# Editing a nanobody against an ATP synthase subunit

The target is the ATP synthase F1 complex delta/epsilon subunit N-terminal domain-containing protein from the Microgenomates group.

Target sequence: MDTLQVRIVSPKGEVFKGEATAVSSRNSVGNFDILPQHANFVTLVRSEKIVVRLISGKAVEFKYDLAIVHAGLGKVDIYTDVPEEMTAK

Starting nanobody, numbered sequentially: DVQLVESGGGLVQAGGSLRVSCAASGRTSSINSMGWFRQAPGKEREFVAAILWSDGSTYYADSVKGRFTISRDSAKNTVYLQMNSLKPEDTAVYYCAATSAMIMTDDIDDSLMEYWGQGTQVTVSS

Backbone model:
């Protein structure tokens, strides 16, 4: 079974690691799903739920004012507490 | 699947101590974090303590730091909560919980937990 290695990283360090079958959220373009064979991409998620589906089938939810989601090579790294001025243009 | 069974709850006077335990059975090899939550009457369930299975790192809610100690016996798939200097405010149903995720923070929400025990009542009288 193909899986994703999900990691949530705050400025203080790693706060979560888990094996998942999917990561789902919404960015400025719309809803997205990250599955194990997904191509590389990076996106911003603002005040939207980030849903991580663990191997057990349990969906765990995270929400941050601003996060960077980096998907690639079977991994999803979520960087939290991104300063608002980094998105001000 | 994973089953969690708590034991050791009871009535204790303020200032006293009590030790609760939680035995895990079933598909326990997937568990990476275990811990304790509690729910007092009329309140939301709140985090108490957790232990990361891989390295034994411990995490505590501010309200119990210095008074409660979580520990484990990995050979028995069992975690313990030693509760010292108990206060009436510690009165609650104490729930064992576990997850396959590695949780490395004191700020733990109950929504991160995949498996739950039945709860054991701890009552602290003045």
């Amino acid at each position: 079974m193909d899986t994703l290695q999900v990691r949530i990283v705050s400025p203080k360090g790693e706060v979560f690691k888990g094996e998942a079958t999917a990561v789902s959220s919404r960015n400025s373009v719309g809803n997205f799903d990250i599955l194990p064979q997904h191509a590389n991409f990076v996106t911003l998620v603002r005040s939207e739920k980030i849903v991580v589906r663990l191997i057990s089938g349990k969906a765990v939810e995270f929400k941050y004012d601003l996060a960077i989601v980096h998907a690639g090579l079977g991994k999803v790294d979520i960087y939290t507490d991104v300063p608002e001025e980094m998105t001000a243009k | 699947d994973v089953q969690l069974v708590e034991s050791g709850g009871g009535l204790v006077q303020a200032g006293g101590s009590l030790r609760v335990s939680c035995a895990a059975s079933g598909r326990t090899s997937s568990i990476n974090s275990m811990g304790w939550f509690r729910q007092a009457p009329g309140k939301e369930r709140e985090f108490v303590a957790a232990i990361l299975w891989s390295d034994g790192s411990t995490y505590y809610a501010d309200s119990v730091k210095g008074r409660f100690t979580i520990s484990r016996d990995s050979a028995k798939n069992t975690v313990y909560l030693q509760m010292n200097s108990l206060k009436p405010e510690d009165t609650a149903v104490y729930y064992c919980a576990a997850t396959s995720a590695m949780i490395m923070t004191d700020d733990i929400d109950d929504s991160l937990m995949e498996y739950w025990g039945q709860g054991t009542q701890v009552t602290v009288s003045s």

All structures and binding outcomes here are computed, not measured.

## T99→G/I103→W/L112→I

With the CDR3 edits T99→G/I103→W/L112→I, the predicted interface is far worse than that of the starting nanobody, the initial working design. Binder L112 originally rests against target V60 and F62, while T99 grazes target L54 and I103 grazes target V15. The candidate cannot be placed reliably on the target, so its contacts are unknown and no single edit can be blamed.

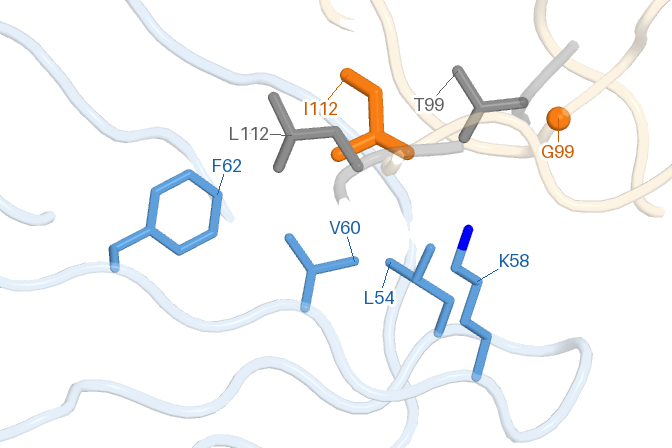
L112→I and T99→G, with old side chains gray, new ones orange, and target L54, K58, V60 and F62 blue. Throughout, dashed lines are the polar contacts of just the one model drawn; the text goes by what most predictions agree on, which may be fewer bonds.

## M104→L

The M104→L candidate shows reduced predicted binding. Methionine lies along the target strand formed by E14, V15, F16 and K17. Leucine keeps the backbone hydrogen bond to target V15 but loses contact with F16, perhaps because its shorter, branched side chain is less adaptable.

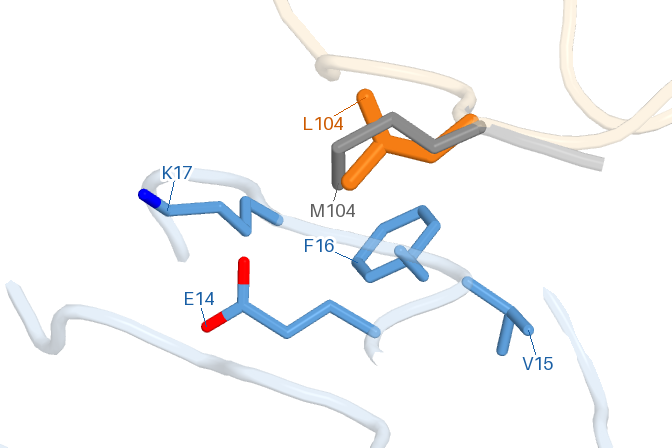
M104→L beside target E14, V15, F16 and K17.

## S100→I/I103→A/L112→F

Predicted affinity after S100→I/I103→A/L112→F turns out far lower. Binder S100 and I103 only brush target L54 and V15, respectively. Phenylalanine may be too bulky where L112 meets target V60 and F62, but no dependable complex emerges to support that idea.

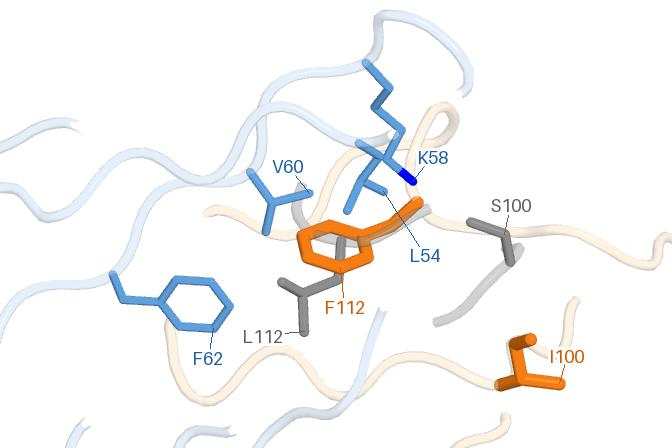
L112→F and S100→I with target L54, K58, V60 and F62.

## S100→D/I103→L/S111→G

With S100→D/I103→L/S111→G, modelled engagement fades sharply. All three original residues make only glancing contacts, S111 with target K58 and V60, yet the candidate has no clear binding position. Those light contacts do not explain the loss.

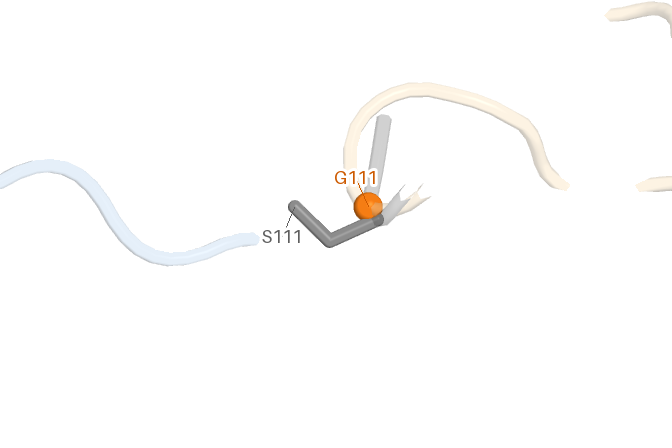
S111→G laid onto the working design's pose, with no target residue close enough to draw.

## A101→P/M102→D/M104→L

Predicted binding with A101→P/M102→D/M104→L improves greatly, and this becomes the working design. Proline keeps alanine's contact with target F16 and also reaches target L54; its ring may stiffen the loop as well. Aspartate gives up methionine's packing against target K17 but retains the backbone hydrogen bond to it. Leucine still bonds to the backbone of target V15 and touches V15 and F16, though no longer E14 or K17.

Since M104→L alone is unfavorable, the gain probably comes from one or both of the other edits, or from the combination.

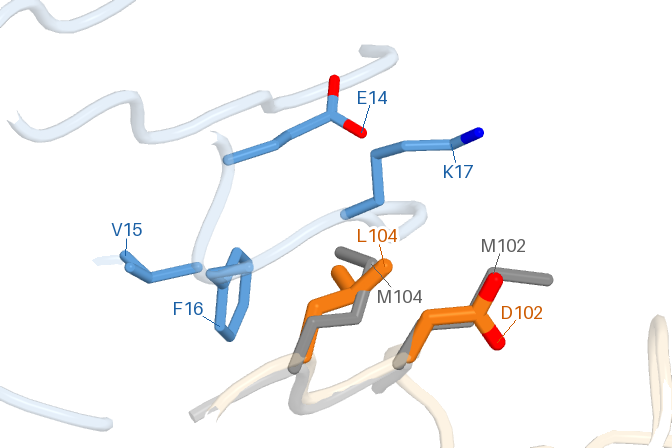
M104→L and M102→D along target E14, V15, F16 and K17.

## I108→Q

The predicted interface with I108→Q is better than the working design's, and the edit is carried forward. Neither side chain touches the target consistently, but binder I103 now settles against target F16. The benefit may be indirect, with a polar residue away from the interface favoring a different loop shape.

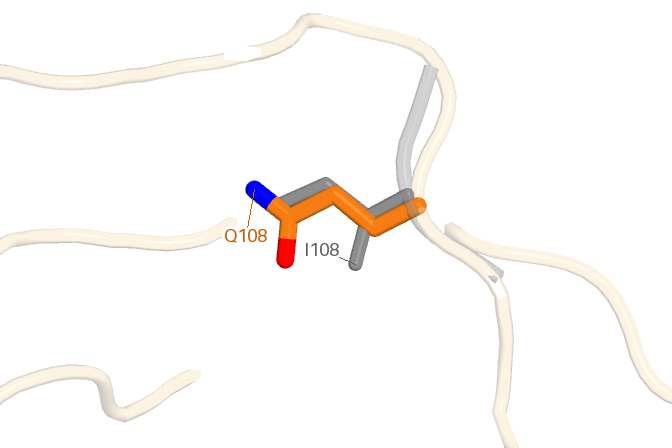
I108→Q, with no target residue near enough to show.

## I103→Y/S111→G/E114→T

The I103→Y/S111→G/E114→T candidate shows greatly reduced predicted binding. In the working design, I103 touches target F16, the S111 backbone bonds to target K58, and E114 lies against target L54 and K58 while hydrogen-bonding to S56. Threonine may be too short to replace glutamate, although the new complex is too uncertain to tell.

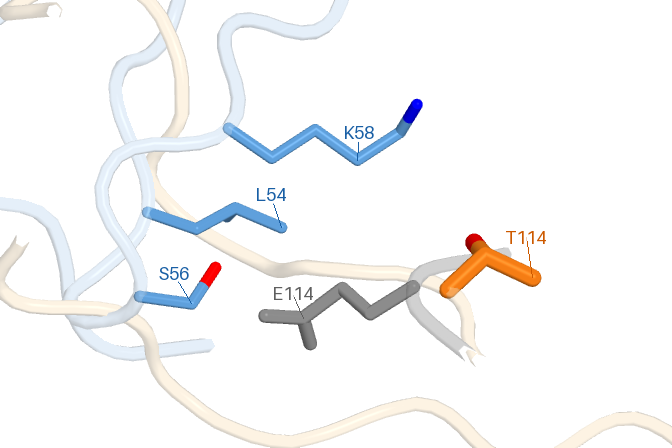
E114→T laid onto the working design's pose, near target L54, S56 and K58.

## L104→Y

Predicted affinity after L104→Y turns out about the same, so leucine stays. Tyrosine preserves the contacts with target V15 and F16, including the backbone bond, and adds target E14 and K17. Meanwhile binder I103 loses target F16, which may cancel the benefit of the larger ring.

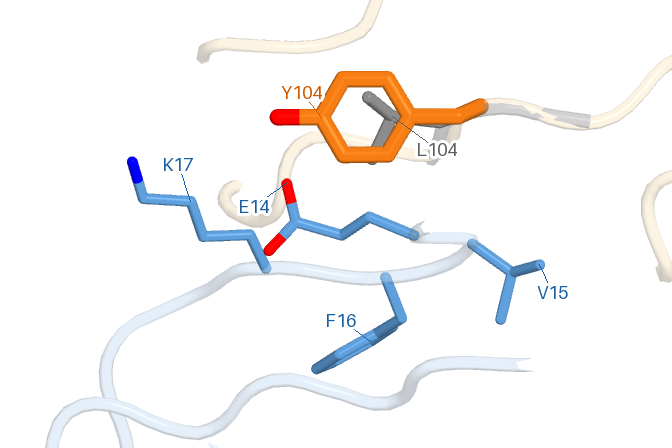
L104→Y against target E14, V15, F16 and K17.

## T99→I

The T99→I candidate's modelled engagement falls steeply. Threonine hardly reaches target L54, whereas isoleucine packs against it, so the contacts alone do not explain the decline. Threonine's size or hydroxyl may help to shape the base of CDR3.

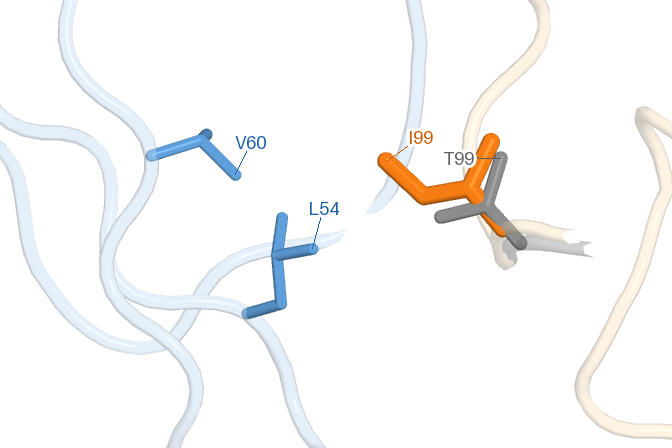
T99→I with target L54 and V60.

## T99→I/D102→N/L112→F

Predicted binding with T99→I/D102→N/L112→F worsens greatly. Asparagine removes a negative charge beside target K17, and phenylalanine enlarges the side chain facing target V60 and F62. No reliable arrangement emerges, and T99→I, already damaging alone, could be enough to account for the drop.

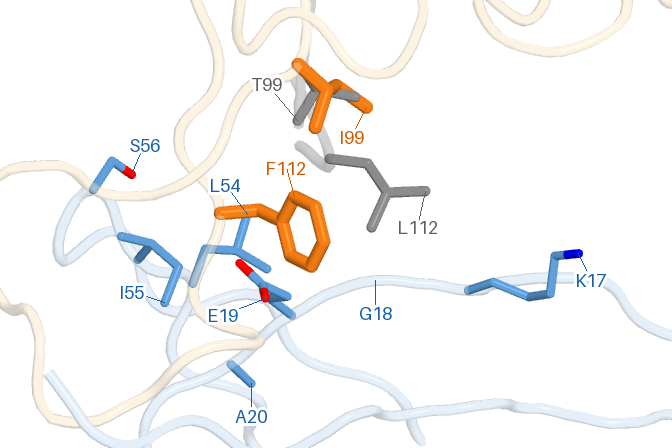
L112→F and T99→I laid onto the working design's pose, with target residues including K17, G18, L54 and S56.

## P101→T/D102→H/L104→I

The predicted interface for P101→T/D102→H/L104→I is far poorer than the working design's. The edits remove the proline spanning target F16 and L54 and change both residues whose backbones pair with target K17 and V15. They may disturb that pairing, but the new contacts cannot be established.

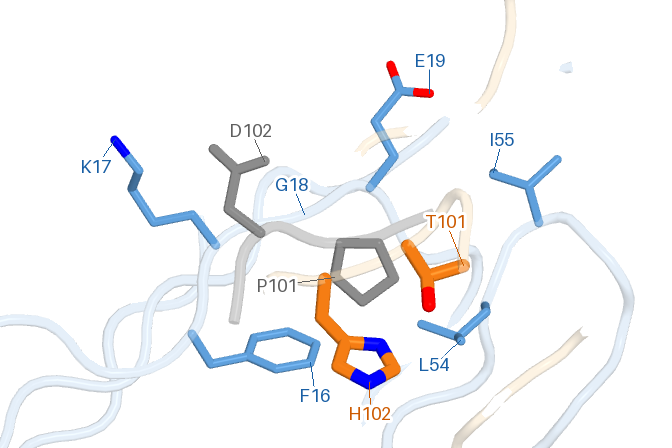
P101→T and D102→H laid onto the working design's pose, with target residues including F16, K17 and L54.

## P101→Q/S111→N/M113→A

The P101→Q/S111→N/M113→A candidate shows much weaker predicted binding. Beforehand, the S111 backbone bonds to target K58, which binder M113 only skims. Replacing the rigid proline with flexible, polar glutamine may suit target F16 and L54 poorly, though the candidate's placement is unresolved and any of the edits could contribute.

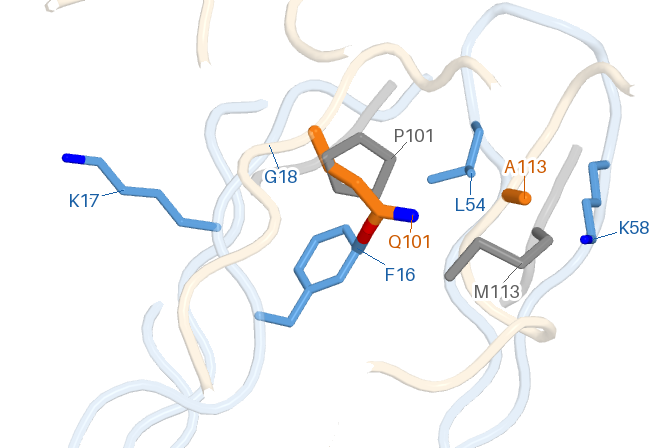
P101→Q and M113→A with target F16, K17, G18, L54 and K58.

## D102→E/L104→T/Y115→L

Predicted affinity following D102→E/L104→T/Y115→L is essentially unchanged, and the edits are not kept. Both backbone bonds, to target K17 and V15, survive. Threonine loses target F16 but adds a hydrogen bond to the backbone of target E14, while glutamate brings its negative charge close to that same acidic residue. These effects may offset one another. Y115→L gives up only a faint contact with target S56.

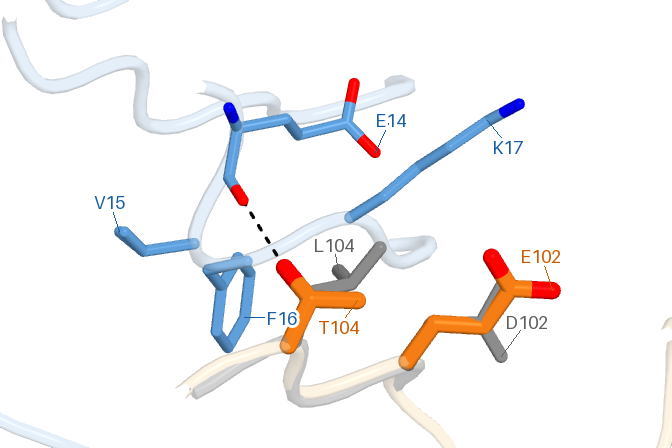
L104→T and D102→E beside target E14, V15, F16 and K17.

## S100→G/D102→F/L104→I

Modelled engagement fades severely with S100→G/D102→F/L104→I. Glycine may loosen the loop near target L54, while the other edits put an aromatic ring and a beta-branched side chain on the residues pairing with target K17 and V15. Without a trustworthy complex, the cause remains open.

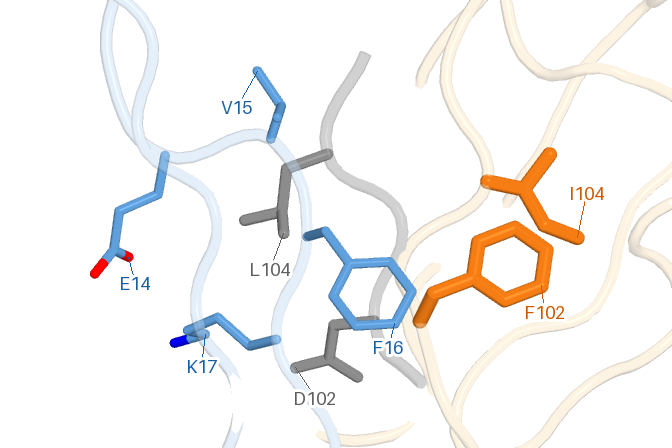
D102→F and L104→I laid onto the working design's pose, beside target E14, V15, F16 and K17.

## D102→E/I103→F/E114→R

Predicted binding with D102→E/I103→F/E114→R becomes far worse. Phenylalanine adds bulk where I103 meets target F16, and arginine puts a positive charge where E114 meets target K58. Because D102→E is tolerated in another combination, these two are the likelier causes, though the candidate has no well-defined position to inspect.

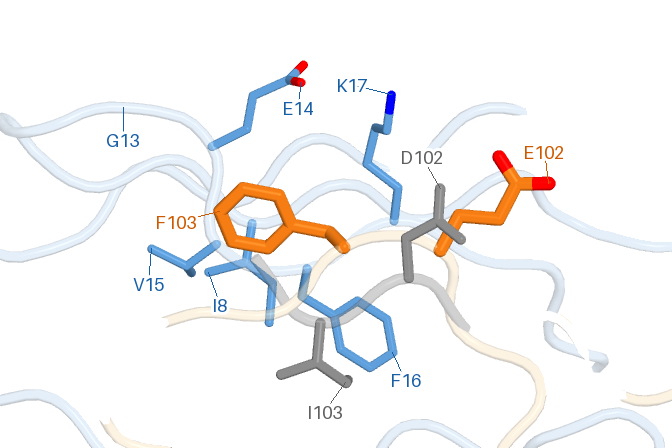
D102→E and I103→F laid onto the working design's pose, with target residues including E14, V15, F16 and K17.

## I103→Y

The predicted interface for I103→Y is far worse than the working design's. Both isoleucine and tyrosine lie against target F16, so the contacts offer no explanation. The loop may depend on isoleucine's particular shape, which would also fit the poor outcomes of combinations placing tryptophan, alanine, leucine or phenylalanine here.

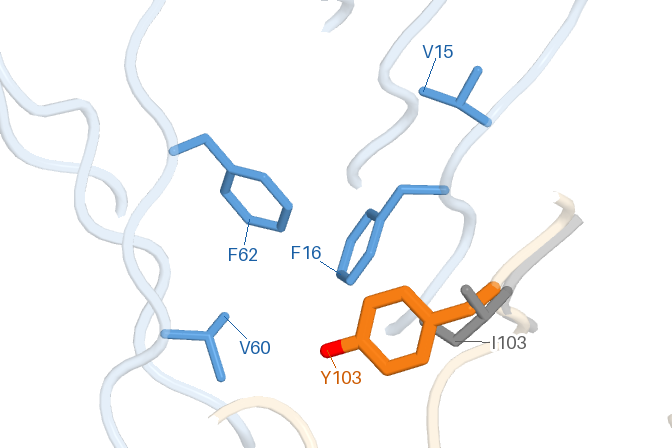
I103→Y with target V15, F16, V60 and F62.

## The final design: A101→P/M102→D/M104→L/I108→Q

The best design overall carries A101→P/M102→D/M104→L/I108→Q. It is predicted to bind far better than the starting nanobody, and its interface is modelled with confidence.

Final sequence: DVQLVESGGGLVQAGGSLRVSCAASGRTSSINSMGWFRQAPGKEREFVAAILWSDGSTYYADSVKGRFTISRDSAKNTVYLQMNSLKPEDTAVYYCAATSPDILTDDQDDSLMEYWGQGTQVTVSS

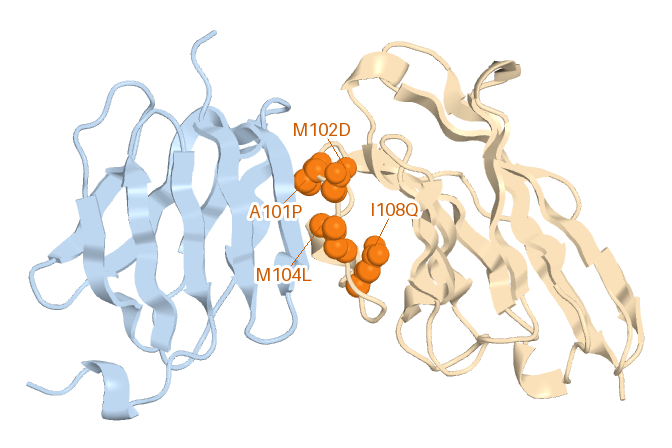
The whole final complex, with the target pale blue, the binder pale orange and side chains that differ from the start as orange spheres.

## What this target wants from a binder

The predictions favor a CDR3 that pairs its backbone with target V15 and K17 and covers the nearby hydrophobic residues with aliphatic side chains. Binder positions 102 and 104 supply the pairing and allow some variety: aspartate and leucine serve, as do tyrosine at 104 or, in one combination, glutamate with threonine.

The favored packing comes from P101 on target F16 and L54, I103 on target F16, T105 on target V15, and L112 on target V60 and F62. On the polar side, the S111 backbone bonds to target K58 and acidic E114 to target S56. Of these positions, only 103 is tested alone, so the other preferences are less certain. Away from the interface, glutamine is favored over isoleucine at 108.

The predictions argue most directly against isoleucine at 99 and tyrosine at 103, even though both touch the target. More tentatively, they disfavor replacing S100, P101, S111, L112 or E114, since every combination that does so fares far worse.